Biochemist: How does a nanobody grip a site that mixes greasy side chains, charged groups and an exposed strand of backbone? Our target is a bacterial DUF4037 domain-containing protein.

Target sequence: MKNFRLLTGNLPSYDKQILKALNRGDLVSVNHRISAFIESYFDIIFAVNELTHPGEKRMIDYAKEHAKFLPKDFEENMNELLSSIGSNINDVENNLKTIIKNLEDII

Starting nanobody: QVQLVESGGGLVQAGGSLRLSCAASGFILSLRGVWWYRQAPGKEREWVAAINRSGTTTWYADSVKGRFTISRDNAKNTVYLQMNSLKPEDTAVYYCNVLLRDEYGDLYSYWGQGTQVTVSA

Co-folded model of the target and the binder:
């Protein structure tokens, strides 16, 4: 029985969009798309854990304190993505693929 | 046509065991994680156990850890909850839950009808 809509959008498509922006050197677009990806990622985390979204402040700490289910290496993966912004394309793309894989494994 | 059907509930004395089943139809269960929840009369629904899509990682609520075991048989499109050392406080309707995407990519929660577990003192 279908009960509730949790999210809109498709997380796997974000890495392709980010890759296209990186390949054309469009850093403004890269930042916008990574921000949208992170927002959608945390929406899923909070929804599966039945948590009220805390807003954009302290999202990692809030998830660590309150979430029952987190993807493998949740904090490390997010920190590696964030630190790689502005790095070469392989670091960003590989970090996104790992984050998506670990999330999809549990949903 | 997506369905989840829980079964295996019943009346059992404290200390006893039951095995619940969650059978899926209309989708491939091995592509999804699965959660078990329970709801006792007059209480909020609470999470009990979860298993990832490959079956390699499991999670348990503190109240059931060491007594309940979640497992999956992907060939049978079914997930199980083995409940041992049952206590009266385990009395509840037990539900399984999955998340599925629709044709637009929206992620939805699907639930079965539930199966009653009653544990007598």
């Amino acid at each position: 029985m279908k009960n509730f809509r949790l999210l809109t959008g498709n997380l796997p498509s974000y890495d392709k969009q980010i890759l296209k922006a990186l390949n054309r050197g469009d850093l403004v677009s890269v930042n916008h798309r990574i921000s949208a990806f992170i927002e959608s990622y945390f929406d899923i985390i909070f929804a599966v854990n039945e948590l009220t979204h805390p807003g954009e402040k302290r999202m990692i700490d809030y998830a660590k304190e309150h979430a029952k289910f987190l993807p493998k290496d949740f904090e490390e993966n997010m920190n590696e993505l964030l630190s790689s912004i502005g790095s070469n394309i392989n670091d960003v793309e590989n970090n996104l693929k790992t984050i998506i894989k670990n999330l999809e494994d549990i949903i | 046509q997506v369905q989840l059907v829980e079964s295996g509930g019943g009346l059992v004395q404290a200390g006893g065991s039951l095995r619940l089943s969650c059978a899926a139809s209309g989708f491939i269960l091995s592509l999804r994680g699965v959660w078990w929840y329970r709801q006792a009369p007059g209480k909020e629904r609470e999470w009990v156990a979860a298993i990832n899509r490959s079956g390699t990682t499991t999670w348990y609520a503190d109240s059931v850890k060491g007594r309940f075991t979640i497992s999956r048989d992907n060939a049978k499109n079914t997930v199980y909850l083995q409940m041992n050392s049952l206590k009266p406080e385990d009395t509840a309707v037990y539900y399984c839950n999955v998340l599925l995407r629709d044709e637009y990519g929206d992620l939805y929660s699907y639930w079965g009808q539930g199966t009653q577990v009653t544990v007598s003192a």

Structural biologist: It has to cover the hydrophobic groups while giving buried polar ones a substitute for water. All structures and outcomes here are a model's predictions, plausible but unconfirmed by measurement. Numbering is sequential along each chain and follows no antibody scheme.

Biochemist: Round 1 mutates the binder with A50I, L99F and L107V. What happens?

Structural biologist: A50, in the CDR2 loop, touches target F69. In CDR3, L99 meets target L6 and I107, while L107 pairs backbones with target L6 and L7. The modelled interaction gets much weaker, and no reliable pose emerges. Crowding is possible, but no single mutation can be blamed.

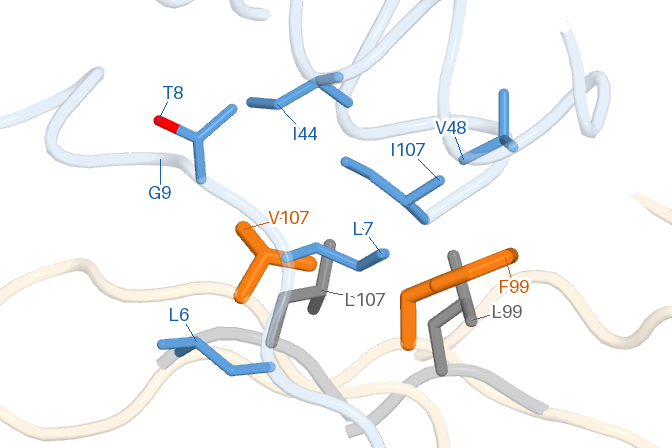
L107V and L99F near target L6, L7, V48 and I107, with old side chains gray, new ones orange and target residues blue. Here and below, any dashes link polar atoms that lie close in one sampled model; a bond that most other predictions lack is treated as absent in the text.

Biochemist: What about W35L in round 2?

Structural biologist: W35, in CDR1, lies against target V48, F69 and I107. With leucine, the modelled interaction is far weaker. The binder has no convincing placement, perhaps because leucine covers too little of that hydrophobic patch.

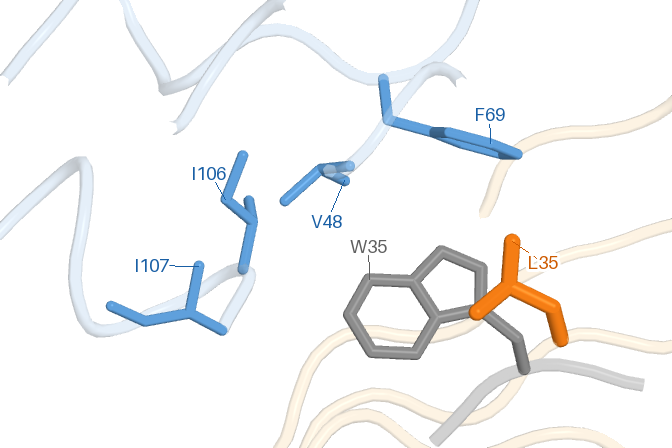
W35L beside target V48, F69, I106 and I107.

Biochemist: And Y108D in round 3?

Structural biologist: Y108, in CDR3, rests on target K2, F4 and R5. The modelled interaction hardly changes, so the starting design remains the current lead. Aspartate only grazes target F4 and R5, and binder R53 loses target E104. New contacts, including a hydrogen bond from binder W59 to target K68, may compensate.

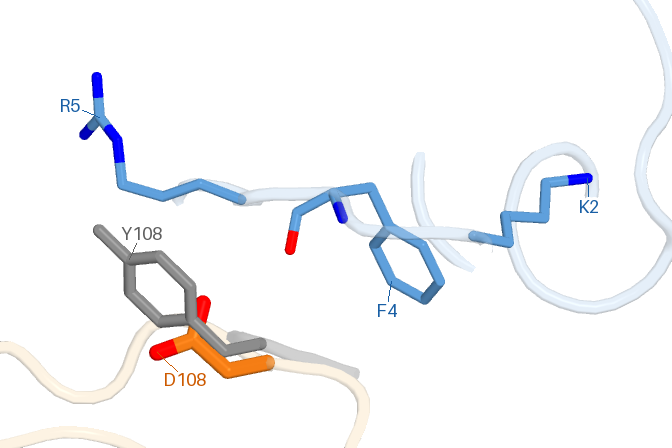
Y108D beside target K2, F4 and R5.

Biochemist: Round 4 combines W35F, L99W and L107I.

Structural biologist: Between them, the old residues cover target L6, L7, V48, F69 and I107. Predicted strength stays about level, and the set is not kept. Binder F35 retains only target F69, but W99 spreads across target F4, L6, V48 and I107, and the new isoleucine reaches target I44. The larger ring may make up for the smaller one.

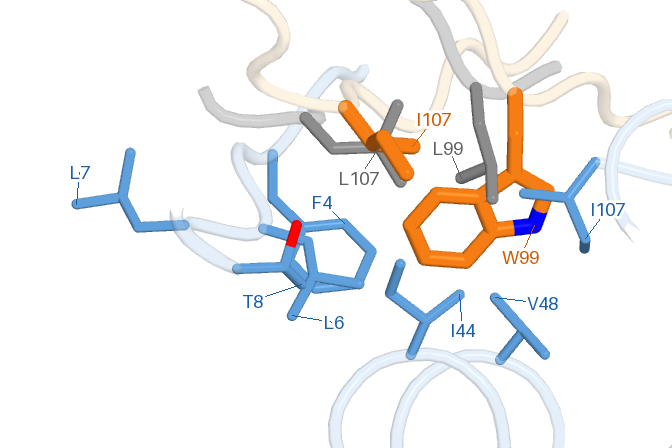
L107I and L99W among target F4, L6, I44, V48 and I107.

Biochemist: What does D102S do in round 5?

Structural biologist: D102, in CDR3, has no lasting contact with the target. The modelled interaction is essentially unchanged. Serine finds no partner either, which probably explains why, although binder R101 loses its hydrogen bond to target G9. The current lead stands.

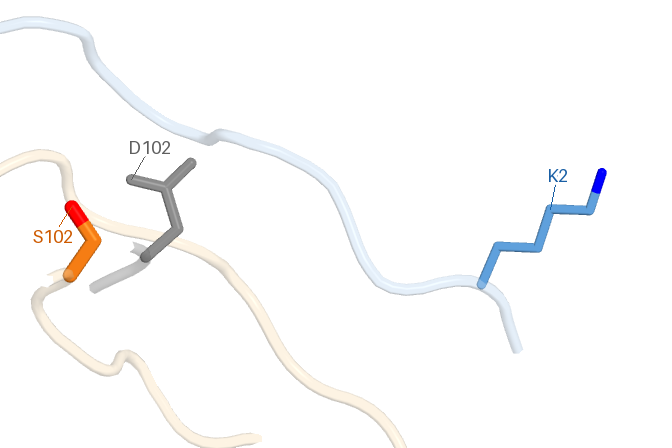
D102S with target K2.

Biochemist: Round 6 brings S54K, D102G and L107N.

Structural biologist: Binder S54 brushes target D105, binder D102 has no steady partner, and L107 lies along target L6 and L7. Here the modelled interaction weakens sharply, leaving no trustworthy pose. Polar asparagine may suit those leucines poorly, or glycine may loosen the loop, but the mutations cannot be separated.

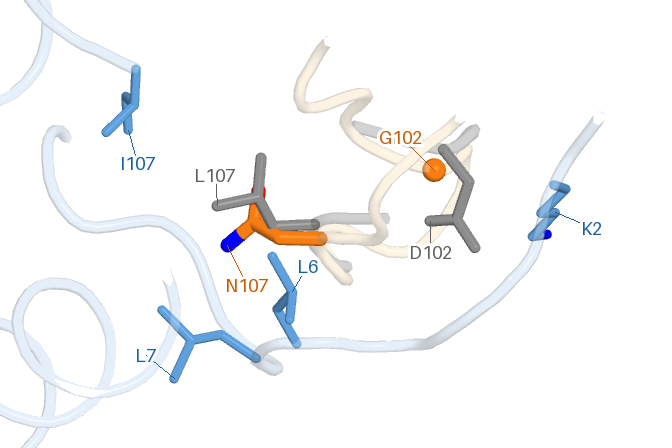
L107N and D102G, laid onto the earlier design's pose, near target K2, L6, L7 and I107.

Biochemist: How does G33M fare in round 7?

Structural biologist: G33, in CDR1, makes a backbone hydrogen bond with target I107. The modelled interaction gets stronger, and this becomes the current lead. Methionine keeps that bond and settles against target F69, I106 and I107, probably filling hydrophobic space that glycine leaves empty. Binder S54 also gains hydrogen bonds to target D105, while W35 gives up target I107.

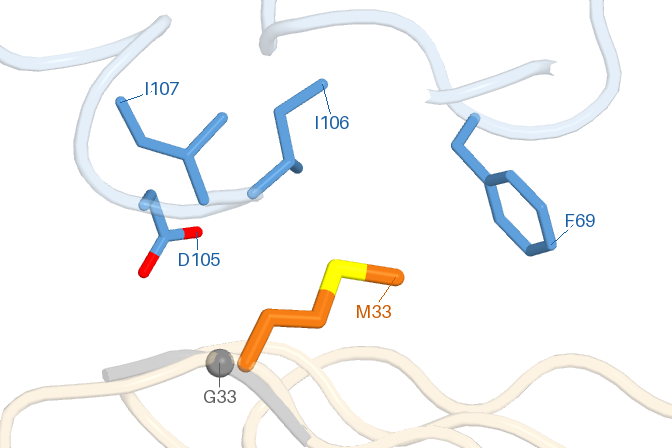
G33M beside target F69, D105, I106 and I107.

Biochemist: Round 8 reverses a charge with R32D.

Structural biologist: R32, in CDR1, only skims target I107. The result is a much weaker modelled interaction. Aspartate contacts target L6 and L7, but the pose shifts, and binder M33 loses target I106 and its backbone bond to target I107. The new contacts apparently cannot repay that disruption.

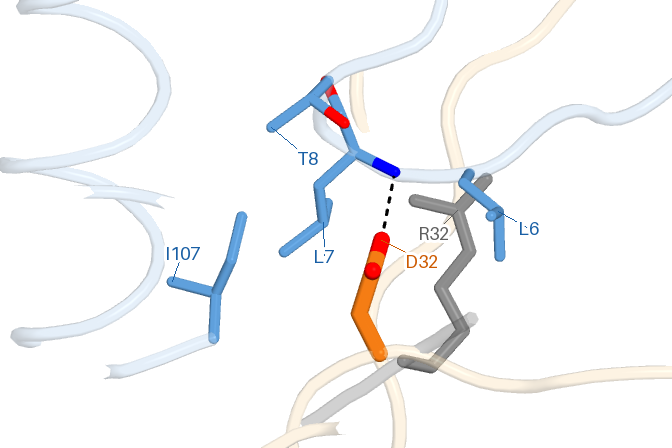
R32D near target L6, L7, T8 and I107, with the old binder laid onto the new pose.

Biochemist: And N52T in round 9?

Structural biologist: N52, in CDR2, touches and hydrogen-bonds to target D105. The modelled interaction holds steady, and the mutation is not carried forward. Threonine keeps the contact without the bond. Binder R53 may offset that through a salt bridge to target E104 and a backbone hydrogen bond to target D105.

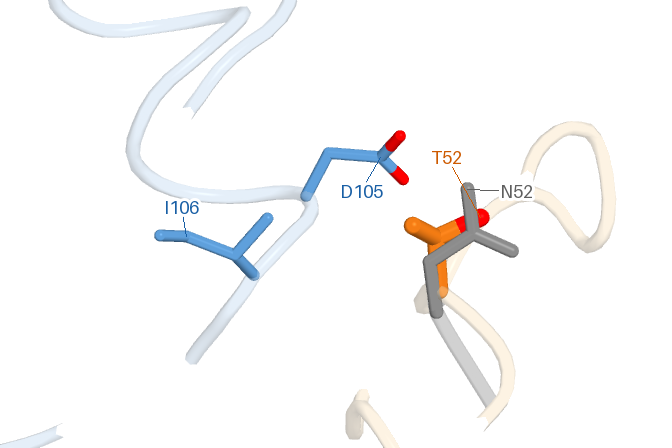
N52T beside target D105 and I106.

Biochemist: Round 10 takes W35F by itself.

Structural biologist: In the current lead, W35 sits against target V48 and F69. The modelled interaction becomes far weaker. Phenylalanine still touches both, though binder S54 loses its hydrogen bonds to target D105. Tryptophan's breadth may help seat the binder. Round 4 tolerates phenylalanine, but there the binder has G33 and possible help from W99.

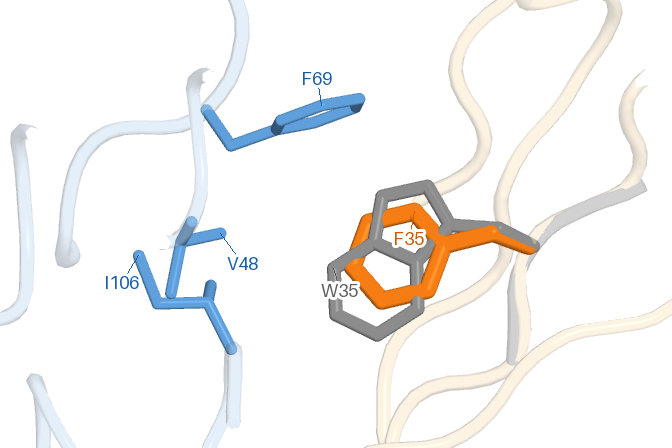
W35F beside target V48, F69 and I106.

Biochemist: What comes of N52R, L99F and S109E in round 11?

Structural biologist: Binder N52 bonds to target D105, L99 touches target L6 and I107, and S109 in CDR3 pairs backbones with target F4. Together the mutations greatly weaken the modelled interaction. Arginine forms a salt bridge with target D105, phenylalanine moves to target L7 and V48, and glutamate's backbone pairs with target R5 instead. That suggests a slipped strand pairing, without identifying which mutation causes it.

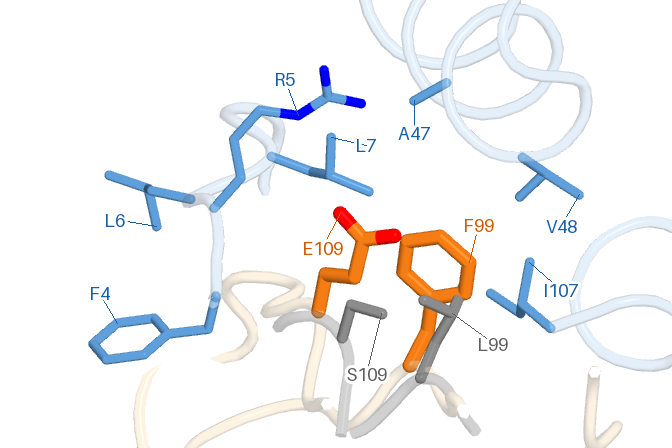
L99F and S109E among target F4, R5, L6, L7, V48 and I107.

Biochemist: Round 12 has S54Y, D106T and S109Q.

Structural biologist: Binder S54 hydrogen-bonds to target D105, D106 in CDR3 forms a salt bridge with target R5, and S109 pairs with target F4. The modelled interaction is much weaker. Tyrosine still bonds to target D105 and glutamine reaches target L6, but threonine cannot keep the salt bridge, and binder N52 and R53 lose bonds to target D105. Either loss could contribute.

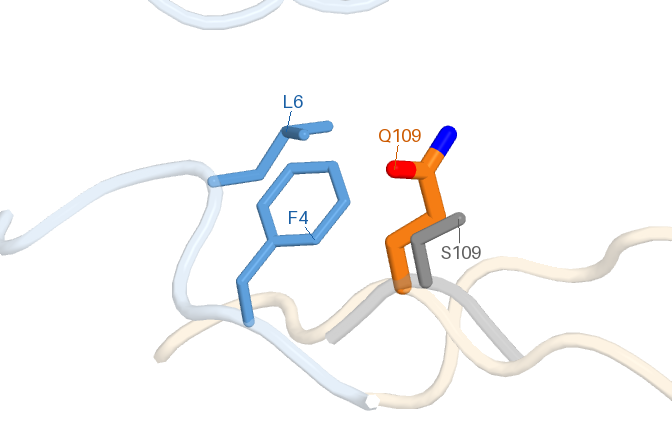
S109Q beside target F4 and L6.

Biochemist: What about E103Y, Y108W and Y110H in round 13?

Structural biologist: All lie in CDR3. E103 has no steady partner, Y108 leans on target F4 and R5, and Y110 grazes target M1 and K2. The modelled interaction strengthens, and all three join the current lead. Y103 stays unengaged, W108 covers the same target residues, and H110 touches and hydrogen-bonds to target N3. A broader ring and a new polar contact could both help, though neither is isolated.

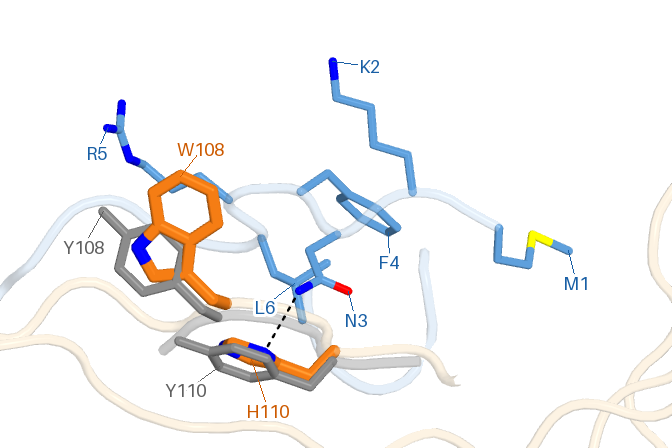
Y108W and Y110H along target M1, K2, N3, F4 and R5.

Biochemist: Round 14 is S109Y.

Structural biologist: Binder S109 now both touches target F4 and pairs with its backbone. Tyrosine makes the modelled interaction weaker. It keeps those contacts and adds target L6, while framework W111 loses target F4. The ring may be too bulky here, but the contacts alone do not settle it.

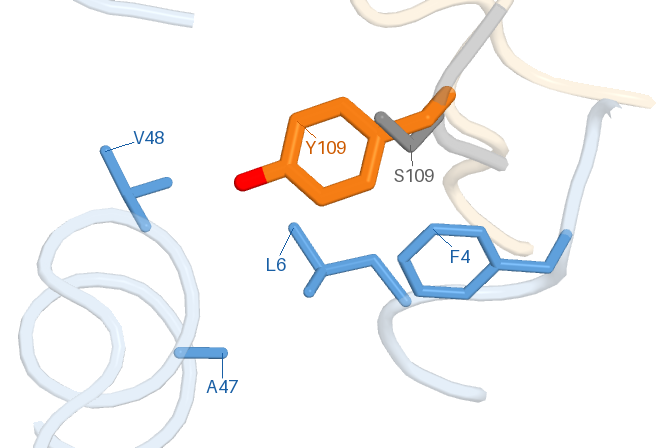
S109Y near target F4, L6, A47 and V48.

Biochemist: And V34A, W108Y and H110Y in round 15?

Structural biologist: V34, in CDR1, makes no stable target contact, W108 covers target F4 and R5, and H110 bonds to target N3. The modelled interaction weakens. The restored tyrosines lose the contact with target R5 and the bond to target N3. This fits a role for W108 or H110, although V34A could also disturb the binder's own packing.

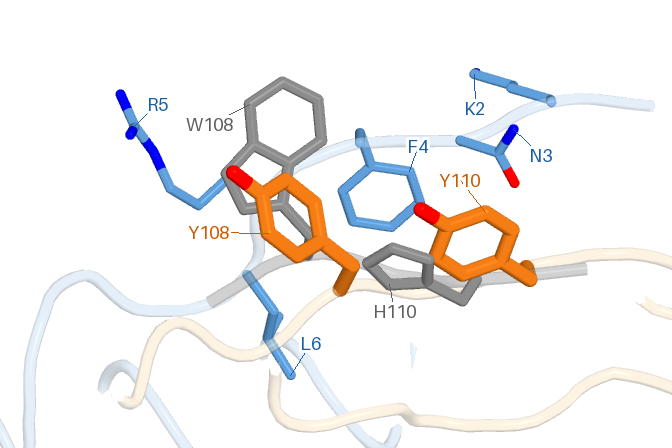
W108Y and H110Y along target K2, N3, F4 and R5.

Biochemist: Round 16 combines N52F, G105D and S109D.

Structural biologist: Binder N52 bonds to target D105, G105 in CDR3 brushes target G9, and S109 lies against target F4. A far weaker modelled interaction follows, with no dependable pose. Phenylalanine's side chain cannot replace the hydrogen bond, and aspartate may be costly beside target F4, but both explanations are conjecture.

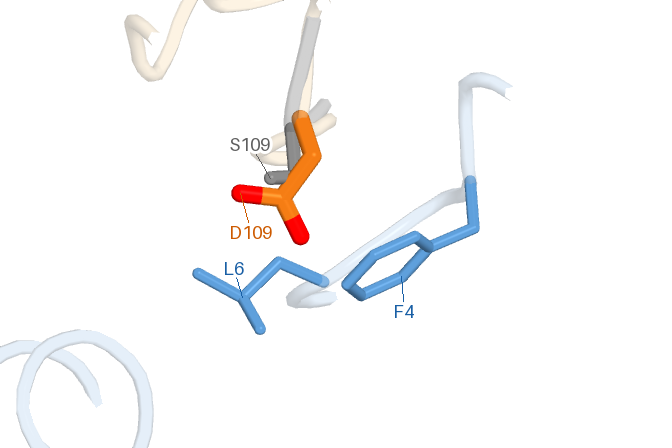
S109D, laid onto the earlier design's pose, near target F4 and L6.

Biochemist: What does S109V do in round 17?

Structural biologist: Again the serine's partner is target F4. The modelled interaction is about as strong as before, so serine stays. Valine keeps the backbone bond and adds target L6, while binder W111 trades target F4 for K2. Tyrosine makes similar contacts, so valine's smaller size may be why it is tolerated.

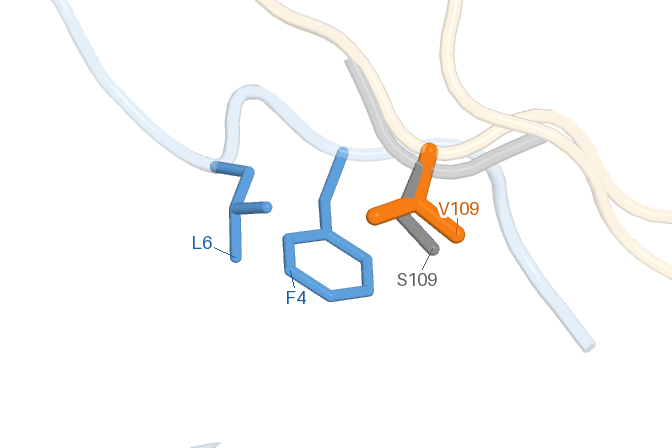
S109V beside target F4 and L6.

Biochemist: And N52R alone in round 18?

Structural biologist: Binder N52 hydrogen-bonds to target D105. With arginine, the modelled interaction gets weaker, despite a salt bridge to target D105, contact with target I106 and a hydrogen bond to the backbone of target L70. Those gains do not explain the result. Stripping water from a long, charged side chain and fixing it in place may cost more than they return.

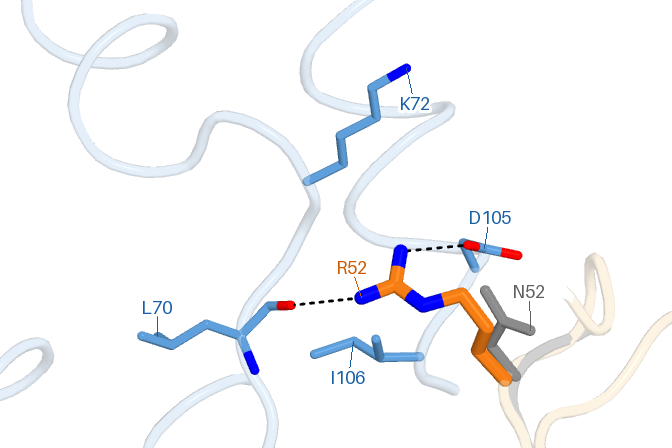
N52R near target L70, K72, D105 and I106.

Biochemist: Which design comes out best overall?

Structural biologist: The one from round 13, carrying G33M, E103Y, Y108W and Y110H. Its modelled interaction is much stronger than the starting design's, with moderate confidence in the predicted interface.

Final nanobody: QVQLVESGGGLVQAGGSLRLSCAASGFILSLRMVWWYRQAPGKEREWVAAINRSGTTTWYADSVKGRFTISRDNAKNTVYLQMNSLKPEDTAVYYCNVLLRDYYGDLWSHWGQGTQVTVSA

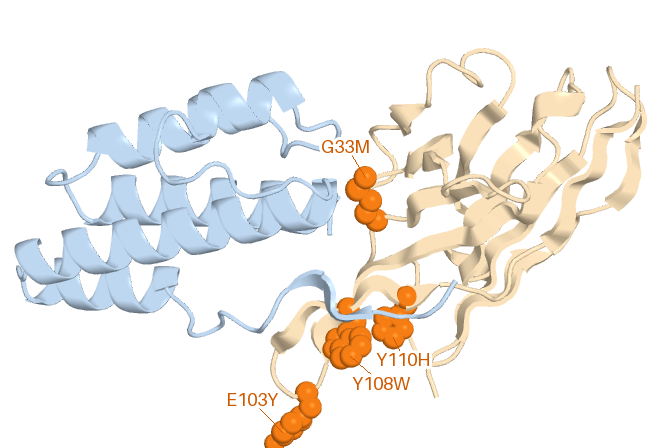
The whole final complex, with the target pale blue, the binder pale orange and side chains that differ from the start as orange spheres.

Biochemist: So what does this target want from a binder?

Structural biologist: The predictions favor broad hydrophobic cover of target V48, F69, I106 and I107, supplied by binder M33 and W35, with W47 and W59 also against target F69. G33M is the only gain traceable to one mutation.

They also favor CDR3 pairing backbones with the target's strand through L107 and a compact residue at 109, serine or valine. Alongside, binder L99 meets target L6, acidic D106 faces target R5, aromatic W108 covers target F4 and R5, and polar H110 bonds to target N3. Target D105 appears to suit small polar partners, with asparagine or threonine at binder position 52 and serine at 54.

In the binder, the predictions discourage shrinking W35 on its own, aspartate at 32, arginine at 52 and tyrosine at 109. Acids at 109 are suspect too, though seen only in combinations. Added contacts, even salt bridges, seem to count for less than side chains that fit the existing pose.